# Sequence changes in an antibody Fv designed against KKY_3248

The target was the UPF0235 protein KKY_3248 from Devosiaceae.

Target sequence: MTGPTFYTLLADGARVGLRVTPNADANRIEGARIRADGACLLAVRVCAPPDKGAANTAVIALLAKALSLPKSALTLASGQTSRTKVILVRGEPGPLFSALESLAAR

Starting Fv, numbered sequentially along each chain: VH: EVQLVQSGAEVKKPGESLKISCKGSGYTVTNNGIGWVRQMPGKGLEWMGFINLDNSYTNYAPSFQGQVTISADKSISTAYLQWSSLKASDTAMYYCARILGFYRDDKGFSWGQGTLVTVSS VL: DIQMTQSPSSLSASVGDRVTITCRASQSIYNFLAWYQQKPGKAPKLLIYAANRLLSGVPSRFSGSGSGTDFTLTISSLQPEDFATYYCQQLFTYPRTFGQGTKVEIK

Structure prediction before any mutation:
């Protein structure tokens, strides 16, 4: 039996759900969190403010670095103005599984 | 629930072109990839490559890169395998298969029935 | 590319025998492994995914084990309909390579 997870593997990548805290004291990935409604999201803090896409840009940069991928492999799929975001990550599913599991444990 | 129906058997001569099809039905899954597998007479299974039907991203096994073209028409849920110039060594059974979403997603997995391609003078 | 080596290439067995087929990956693939059964003239049929999970409708005499690089398919009591060729496939990276197959024949 596996617990809830913040990502879904695809044939050519992964769909990653995030909970983003902008205006934070640091840029940091804080691991998987389960919300009151049962959703599992990767908690992420960024210093950037939420307006004009600054937080979105910071989130993509932080996640790309953590996954050892170029920023161009990541696309914001939903949550442009929301703290709950979905990012599409291009890559091979096995290596992505390995990297995303290491992020969950933080 | 997912069915993959392939186009019928083909008898061709070397140098001719060919495009075979794999039509999917009965699925609405988010992990929408079709893989192609070759089986030469009396031999094992060989992975050729895949296509994501949603965005047409393709990946080829190195030995098939430049040898075939994998394409799709999303509007009719169909993937294609195409040769511009067939060789006798292309004689084989060709299967399409729905790509597994990995160890957490076995929904709708299936293989097509196969398309026999015979290339002879 | 990840190479998948199956053993044995063929075997002869009687109905009721316990049959064990192994598959070794050239690098860790975690549990990203599938097992297929293929009968002559037919498409392959998925038996096991995620190394040890039986697909719905597959008889319980089939089981899979292993993780990392070493994997095993076991048929606890061979039945007449189990005479076929069996393949492993790694699902970790592309190309999603197959083992060379194991033909199970009647003794």
């Amino acid at each position: 039996m596996t617990g809830p997870t913040f990502y879904t593997l695809l044939a050519d990548g992964a769909r990653v759900g995030l909970r983003v805290t902008p205006n934070a004291d640091a840029n940091r990935i804080e691991g998987a969190r389960i919300r009151a409604d049962g959703a599992c999201l990767l908690a992420v803090r960024v210093c950037a403010p939420p307006d004009k896409g600054a937080a979105n840009t910071a989130v993509i940069a932080l996640l790309a670095k953590a996954l050892s991928l170029p920023k161009s492999a990541l696309t914001l799929a939903s949550g442009q103005t929301s703290r709950t975001k979905v990012i599409l990550v291009r890559g091979e599913p096995g290596p992505l599984f390995s990297a995303l599991e290491s992020l969950a444990a933080r | 629930e997912v069915q993959l129906v392939q186009s019928g058997a083909e008898v061709k001569k070397p140098g001719e072109s060919l495009k075979i099809s794999c039509k999917g039905s009965g699925y609405t899954v988010t992990n929408n990839g079709i893989g192609w597998v070759r089986q030469m007479p009396g031999k094992g299974l060989e992975w050729m490559g895949f296509i994501n039907l949603d965005n047409s991203y393709t990946n080829y096994a190195p030995s098939f890169q430049g040898q075939v073209t994998i394409s799709a028409d999303k509007s009719i849920s169909t993937a294609y395998l195409q040769w511009s110039s067939l060789k006798a060594s292309d004689t084989a059974m060709y299967y399409c298969a729905r790509i597994l979403g990995f160890y957490r997603d076995d929904k709708g997995f299936s293989w097509g029935q196969g398309t026999l391609v015979t290339v002879s003078s | 590319d990840i190479q998948m080596t199956q053993s044995p290439s063929s075997l002869s067995a009687s109905v009721g025998d316990r049959v064990t087929i192994t598959c070794r990956a050239s690098q860790s693939i975690y549990n990203f492994l599938a097992w297929y059964q293929q009968k002559p003239g037919k498409a392959p049929k998925l038996l096991i995914y995620a190394a040890n999970r039986l697909l719905s409708g597959v008889p319980s005499r089939f089981s899979g084990s292993g993780s990392g690089t070493d994997f095993t398919l076991t048929i606890s009591s061979l039945q007449p309909e189990d005479f076929a060729t069996y393949y492993c496939q790694q699902l970790f990276t592309y190309p999603r390579t197959f083992g060379q197959g194991t033909k199970v024949e009647i003794k």

All structures and effects on binding described here were predicted computationally rather than measured.

## Heavy-chain G33Y

Introducing heavy-chain G33Y increased the predicted affinity for the target. Gly33, in CDR-H1, had made no steady contact, whereas the tyrosine lay against target Ala11 and Asp12 and hydrogen-bonded to Asp12. Heavy-chain Asn31 lost its contacts with target Leu10 and Ala11, and heavy-chain Phe50 lost Ala11. A ring that covered this loop while offering its acid a hydroxyl apparently outweighed those losses. The candidate became the parent sequence.

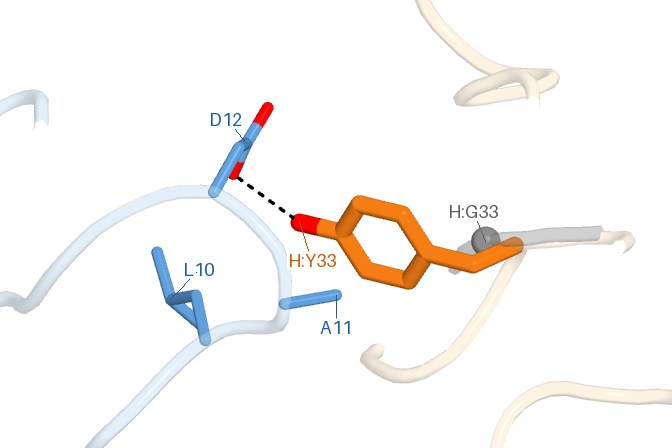
Heavy-chain G33Y beside target Leu10, Ala11 and Asp12, with the old side chain in gray, the new one in orange and target residues in blue. These views use one predicted model apiece and draw its polar contacts as dashes; the description keeps to bonds found in a majority of the models.

## Heavy-chain G101V and light-chain F92Y

Together, heavy-chain G101V and light-chain F92Y were a predicted improvement. In CDR-H3, Val101 added nonpolar contact with target Leu9 and Leu10, where glycine had made no steady contact. In CDR-L3, Tyr92 kept the phenylalanine's packing against target Gly94 and Pro95 and its backbone hydrogen bond to Gly94, and added a hydrogen bond to target Ser98. The backbone of light-chain Tyr94 also bonded to target Glu92. Either change could have supplied the gain, and both were carried forward.

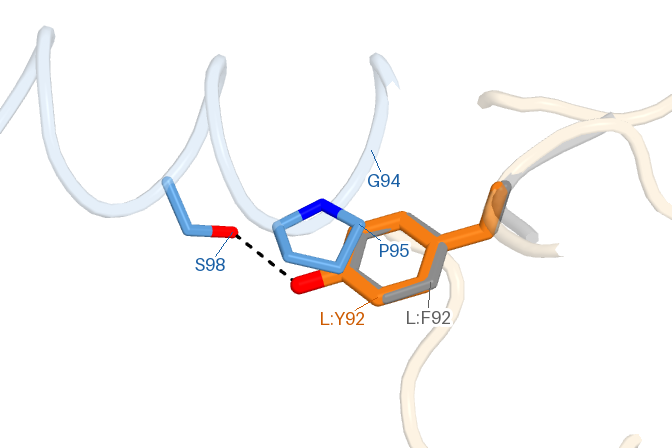
Light-chain F92Y with target Gly94, Pro95 and Ser98.

## Heavy-chain N52F and light-chain Y94K

The candidate with heavy-chain N52F and light-chain Y94K was expected to lose much of its affinity. It could not be placed reliably on the target, so its contacts were unknown. In the parent sequence, Asn52 of CDR-H2 hydrogen-bonded to target Asp12, which a phenylalanine side chain cannot do, and Tyr94 engaged target Ala11 and Glu92. The loss could not be assigned to either change, and both were discarded.

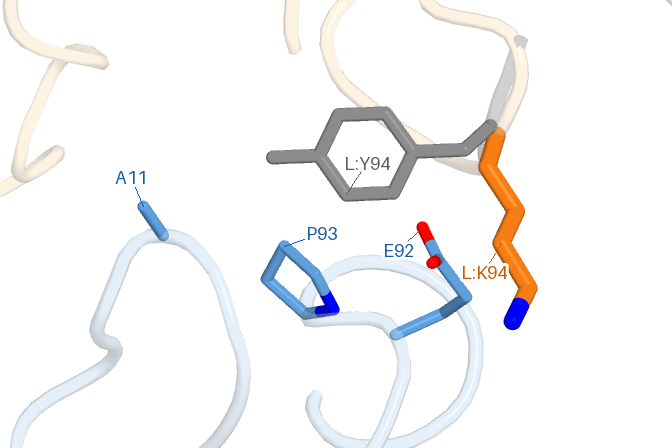
Light-chain Y94K with target Ala11, Glu92 and Pro93.

## Heavy-chain F102I

With heavy-chain F102I, modelled binding appeared essentially unaffected. Both side chains only grazed target Leu9, suggesting that this CDR-H3 position contributed little at this stage. Phe102 was retained.

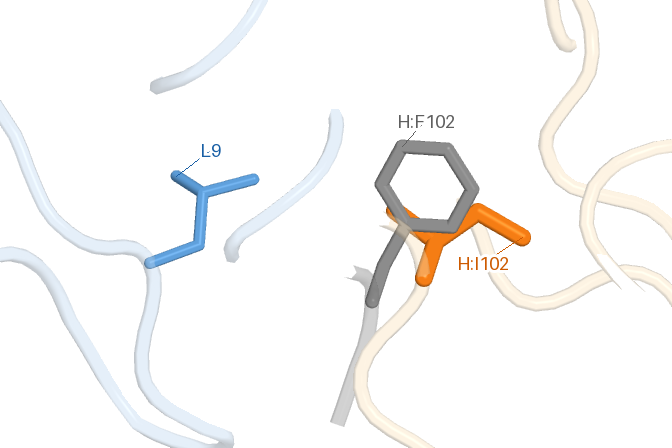
Heavy-chain F102I with target Leu9.

## Light-chain Y94L

Light-chain Y94L was predicted to decrease affinity. Tyr94 had rested against target Ala11 and Glu92 and hydrogen-bonded to both, whereas leucine merely brushed Glu92. Elsewhere, heavy-chain Tyr103 reached target Met1, and light-chain Tyr30 lost its packing against target Ser98. A purely nonpolar side chain probably suited this spot poorly, between an acid and exposed backbone. The change was not kept.

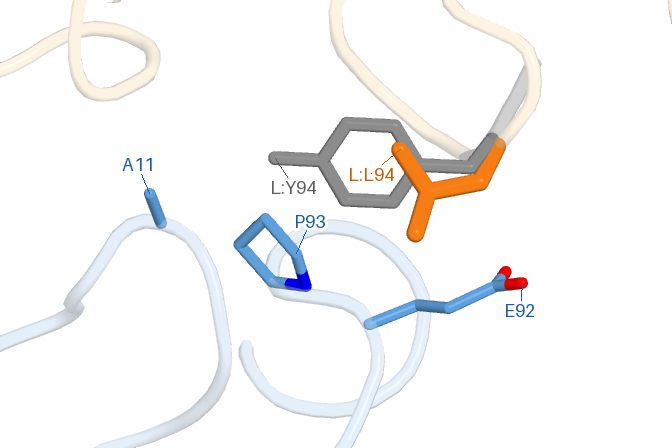
Light-chain Y94L with target Ala11, Glu92 and Pro93.

## Light-chain T93V

Introducing light-chain T93V left the computed affinity about the same. Threonine had hydrogen-bonded to target Glu92, while the similarly shaped valine instead rested against Glu92 and Pro95. Light-chain Tyr30 again lost its packing against target Ser98. The new nonpolar contact may have offset the missing bond. The parent sequence was unchanged.

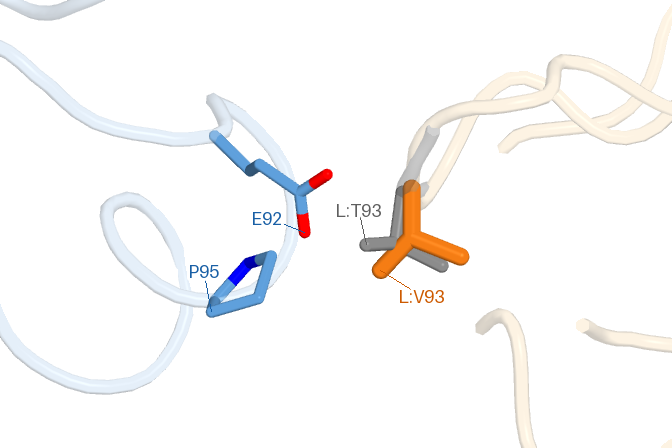
Light-chain T93V with target Glu92 and Pro95.

## Heavy-chain V101F and Y103S

The combination of heavy-chain V101F and Y103S was a large predicted setback. Val101 had contacted target Leu9 and Leu10, and Tyr103 had contacted target Thr8 and Leu9, but neither replacement held a steady contact. Phenylalanine may have been too bulky for the valine's place, or serine too small and polar for this largely hydrophobic surface. The pair did not distinguish these explanations and was dropped.

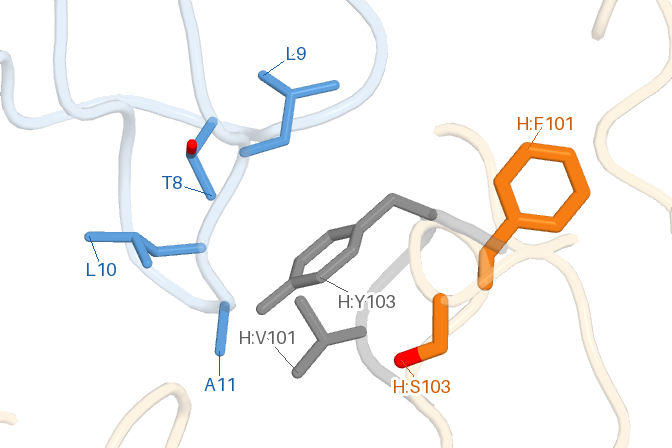
Heavy-chain Y103S and V101F with target Thr8, Leu9, Leu10 and Ala11.

## Light-chain Y94S

The light-chain Y94S candidate was expected to gain affinity. Serine gave up the tyrosine's contacts with target Ala11 but hydrogen-bonded to target Glu92 through both its backbone and its side chain. Light-chain Arg96 took over the bond to the Ala11 backbone, and heavy-chain Tyr103 reached target Met1. Taken with the leucine result, this suggested that polar bonding mattered more than bulk at position 94. The candidate became the parent sequence.

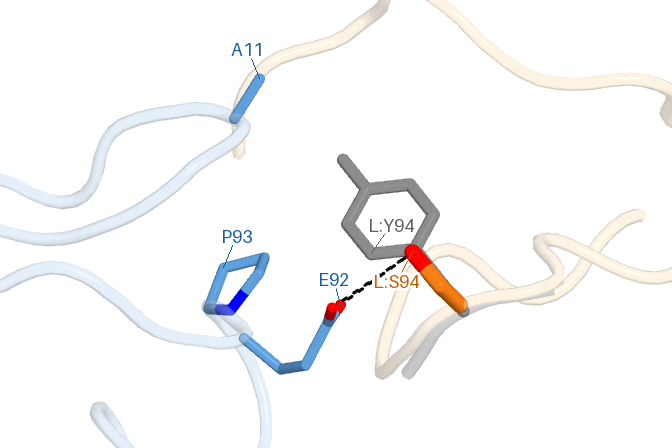
Light-chain Y94S with target Ala11, Glu92 and Pro93.

## Light-chain Y30L

In the presence of light-chain Y30L, predicted binding appeared little changed. Leucine preserved this CDR-L1 position's contact with target Phe97, but the hydrogen bonds to target Ser98 from both Tyr30 and light-chain Tyr92 disappeared. Heavy-chain Phe50 regained target Ala11. The Ser98 bonds therefore seemed dispensable. The change was not adopted at this step.

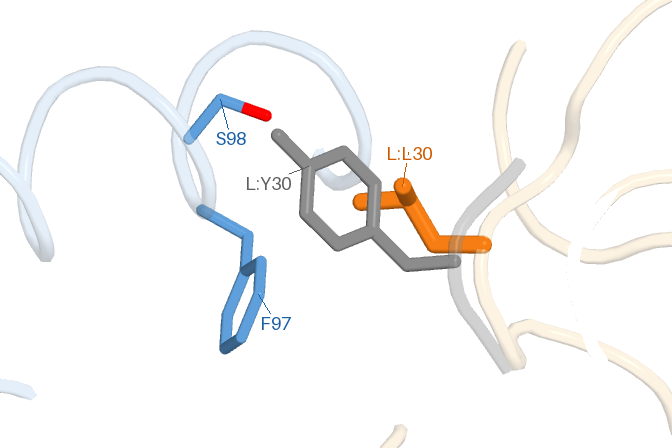
Light-chain Y30L with target Phe97 and Ser98.

## Heavy-chain Y103M

With heavy-chain Y103M, affinity was predicted to stay roughly where it was. Tyr103 had lain against target Met1, Leu9 and Phe97, whereas methionine found no steady partner. Light-chain Thr93 gained a hydrogen bond to target Glu92, and light-chain Arg96 lost its bond to target Ala11. The contacts did not explain why losing the ring cost so little. Tyr103 was retained.

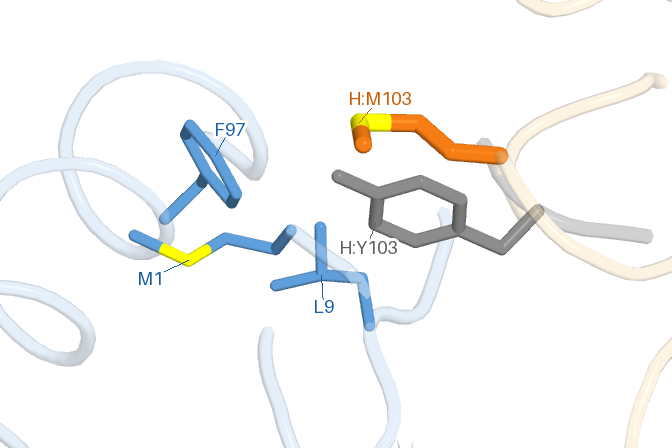
Heavy-chain Y103M with target Met1, Leu9 and Phe97.

## Heavy-chain D54S and N59K, light-chain Y30L and T93S

Introducing heavy-chain D54S and N59K with light-chain Y30L and T93S increased the predicted affinity. In CDR-H2, Lys59 formed a salt bridge with target Glu92, which asparagine had only skimmed, while position 54 had no steady contact before or after. Leu30 kept target Phe97, and the Ser98 hydrogen bonds were again lost. Ser93 stayed against target Glu92 but lost the threonine's contact with Pro95. Light-chain Arg96 also formed a salt bridge with Glu92, and both it and light-chain Phe32 gained contact with target Pro93.

Better charge pairing around Glu92 was a plausible explanation, although only Y30L had been tested alone, with a neutral result. All four changes entered the parent sequence.

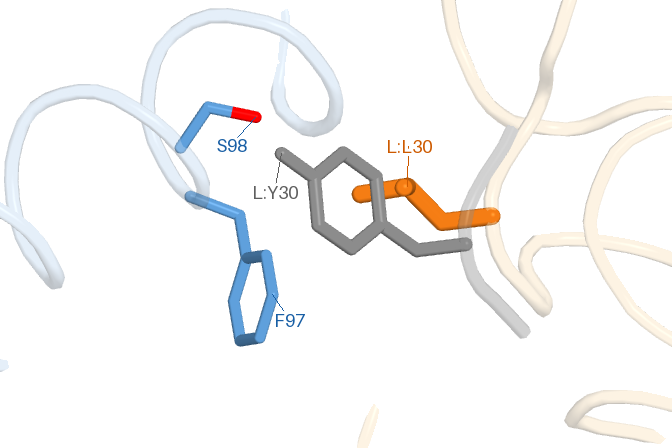
Light-chain Y30L with target Phe97 and Ser98.

## Heavy-chain N52Y and F102R, light-chain Y92A and S93H

Heavy-chain N52Y and F102R with light-chain Y92A and S93H amounted to a major predicted setback. No dependable binding arrangement emerged. In the parent sequence, Asn52 bonded to target Asp12, Phe102 rested on Leu9, Tyr92 covered Gly94 and Pro95, and Ser93 met Glu92. Crowding beside Asp12 or Glu92, a charge next to Leu9, or removal of the Tyr92 ring could each have contributed. None of the changes was kept.

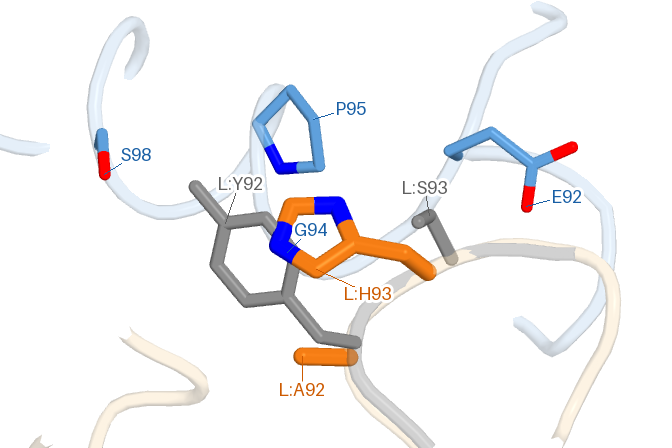
Light-chain Y92A and S93H, laid onto the earlier design's pose, with target Glu92, Gly94, Pro95 and Ser98.

## Heavy-chain Y33R, N52T and Y103F, light-chain F32L

The candidate carrying heavy-chain Y33R, N52T and Y103F and light-chain F32L was expected to lose substantial affinity. Arg33 still lay against target Ala11 and Asp12, now with a salt bridge to Asp12, and Thr52 preserved the hydrogen bond to that acid. However, Phe103 kept only target Met1, losing Leu9 and Phe97. Light-chain Phe32 had spanned target Leu9, Pro93, Gly94 and Phe97, whereas leucine only grazed Gly94. Lost hydrophobic coverage was a likely cause, though no single change was isolated. The candidate was set aside.

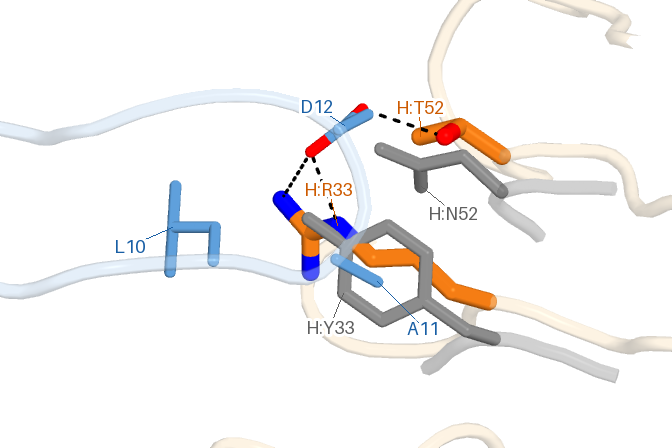
Heavy-chain Y33R and N52T with target Leu10, Ala11 and Asp12.

## Heavy-chain Y33G and I99M, light-chain F32H and S94Y

With heavy-chain Y33G and I99M and light-chain F32H and S94Y, modelled binding appeared greatly diminished. The complex was too uncertain for contacts to be read. Y33G and S94Y reversed two changes that had each helped alone. In addition, I99M altered a contact with target Ala11, and F32H put a more polar ring where phenylalanine had covered target Leu9 and Phe97. Their separate effects were unresolved, and the parent sequence stood.

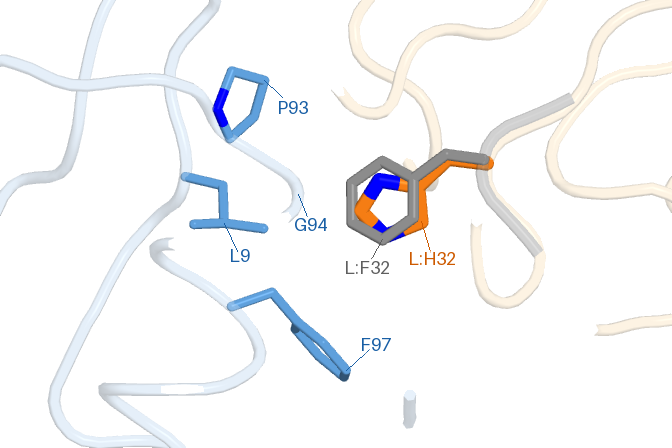
Light-chain F32H, laid onto the earlier design's pose, with target Leu9, Pro93, Gly94 and Phe97.

## Heavy-chain Y103M in the updated parent sequence

Heavy-chain Y103M was again predicted to leave affinity about unchanged. As before, the tyrosine's contacts with target Met1, Leu9 and Phe97 vanished without steady replacements, suggesting that they were not essential. The change was not carried forward.

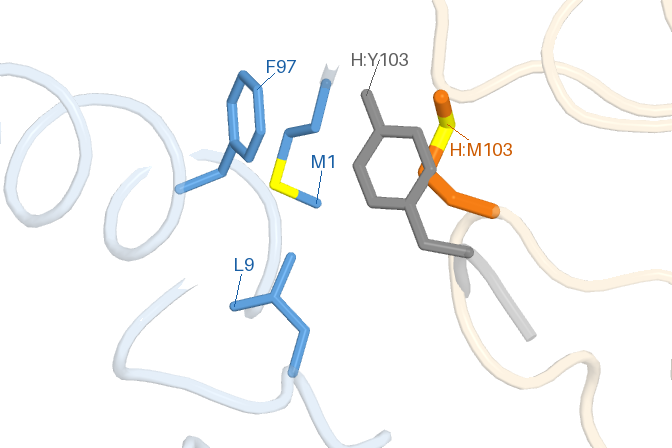
Heavy-chain Y103M with target Met1, Leu9 and Phe97.

## Final design

The best design carried heavy-chain G33Y, D54S, N59K and G101V and light-chain Y30L, F92Y, T93S and Y94S. Its interface was modelled with confidence, and it was predicted to bind far better than the starting Fv.

Final sequence: VH: EVQLVQSGAEVKKPGESLKISCKGSGYTVTNNYIGWVRQMPGKGLEWMGFINLSNSYTKYAPSFQGQVTISADKSISTAYLQWSSLKASDTAMYYCARILVFYRDDKGFSWGQGTLVTVSS VL: DIQMTQSPSSLSASVGDRVTITCRASQSILNFLAWYQQKPGKAPKLLIYAANRLLSGVPSRFSGSGSGTDFTLTISSLQPEDFATYYCQQLYSSPRTFGQGTKVEIK

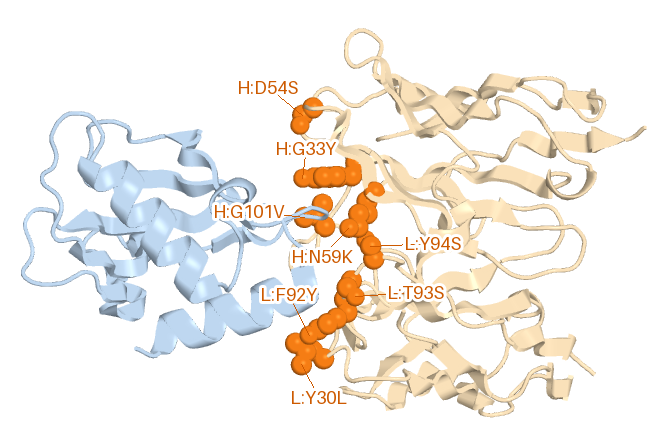
The final complex, with the target in pale blue, the binder in pale orange and side chains that differ from the start as orange spheres.

## What the predictions favored

At target Ala11 and Asp12, the predictions favored ring packing combined with hydrogen bonding. Heavy-chain Tyr33 supplied both, Asn52 added a bond, and Phe50, Tyr57 and Ile99 provided further packing. At target Glu92, they favored a small hydroxyl side chain at light-chain 94 and positive charge from heavy-chain Lys59 and light-chain Arg96.

Across target Leu9 and Pro93 to Phe97, they favored hydrophobic coverage, most plausibly from the rings of light-chain Phe32 and Tyr92, the latter also bonding backbone to backbone with Gly94. Heavy-chain Val101 arrived with an improvement but had no steady contact in the final model. Conservative nonpolar replacements were tolerated at heavy-chain 102 and 103 and light-chain 30 and 93, and hydrogen bonds to target Ser98 appeared optional.

Taken singly, leucine at light-chain 94 was disfavored, and tyrosine outperformed glycine at heavy-chain 33. Aromatic residues at heavy-chain 52 or 101, and replacement of light-chain Phe32 or removal of the ring at light-chain 92, occurred only within combinations predicted to bind far worse, so the case for avoiding them was suggestive rather than isolated.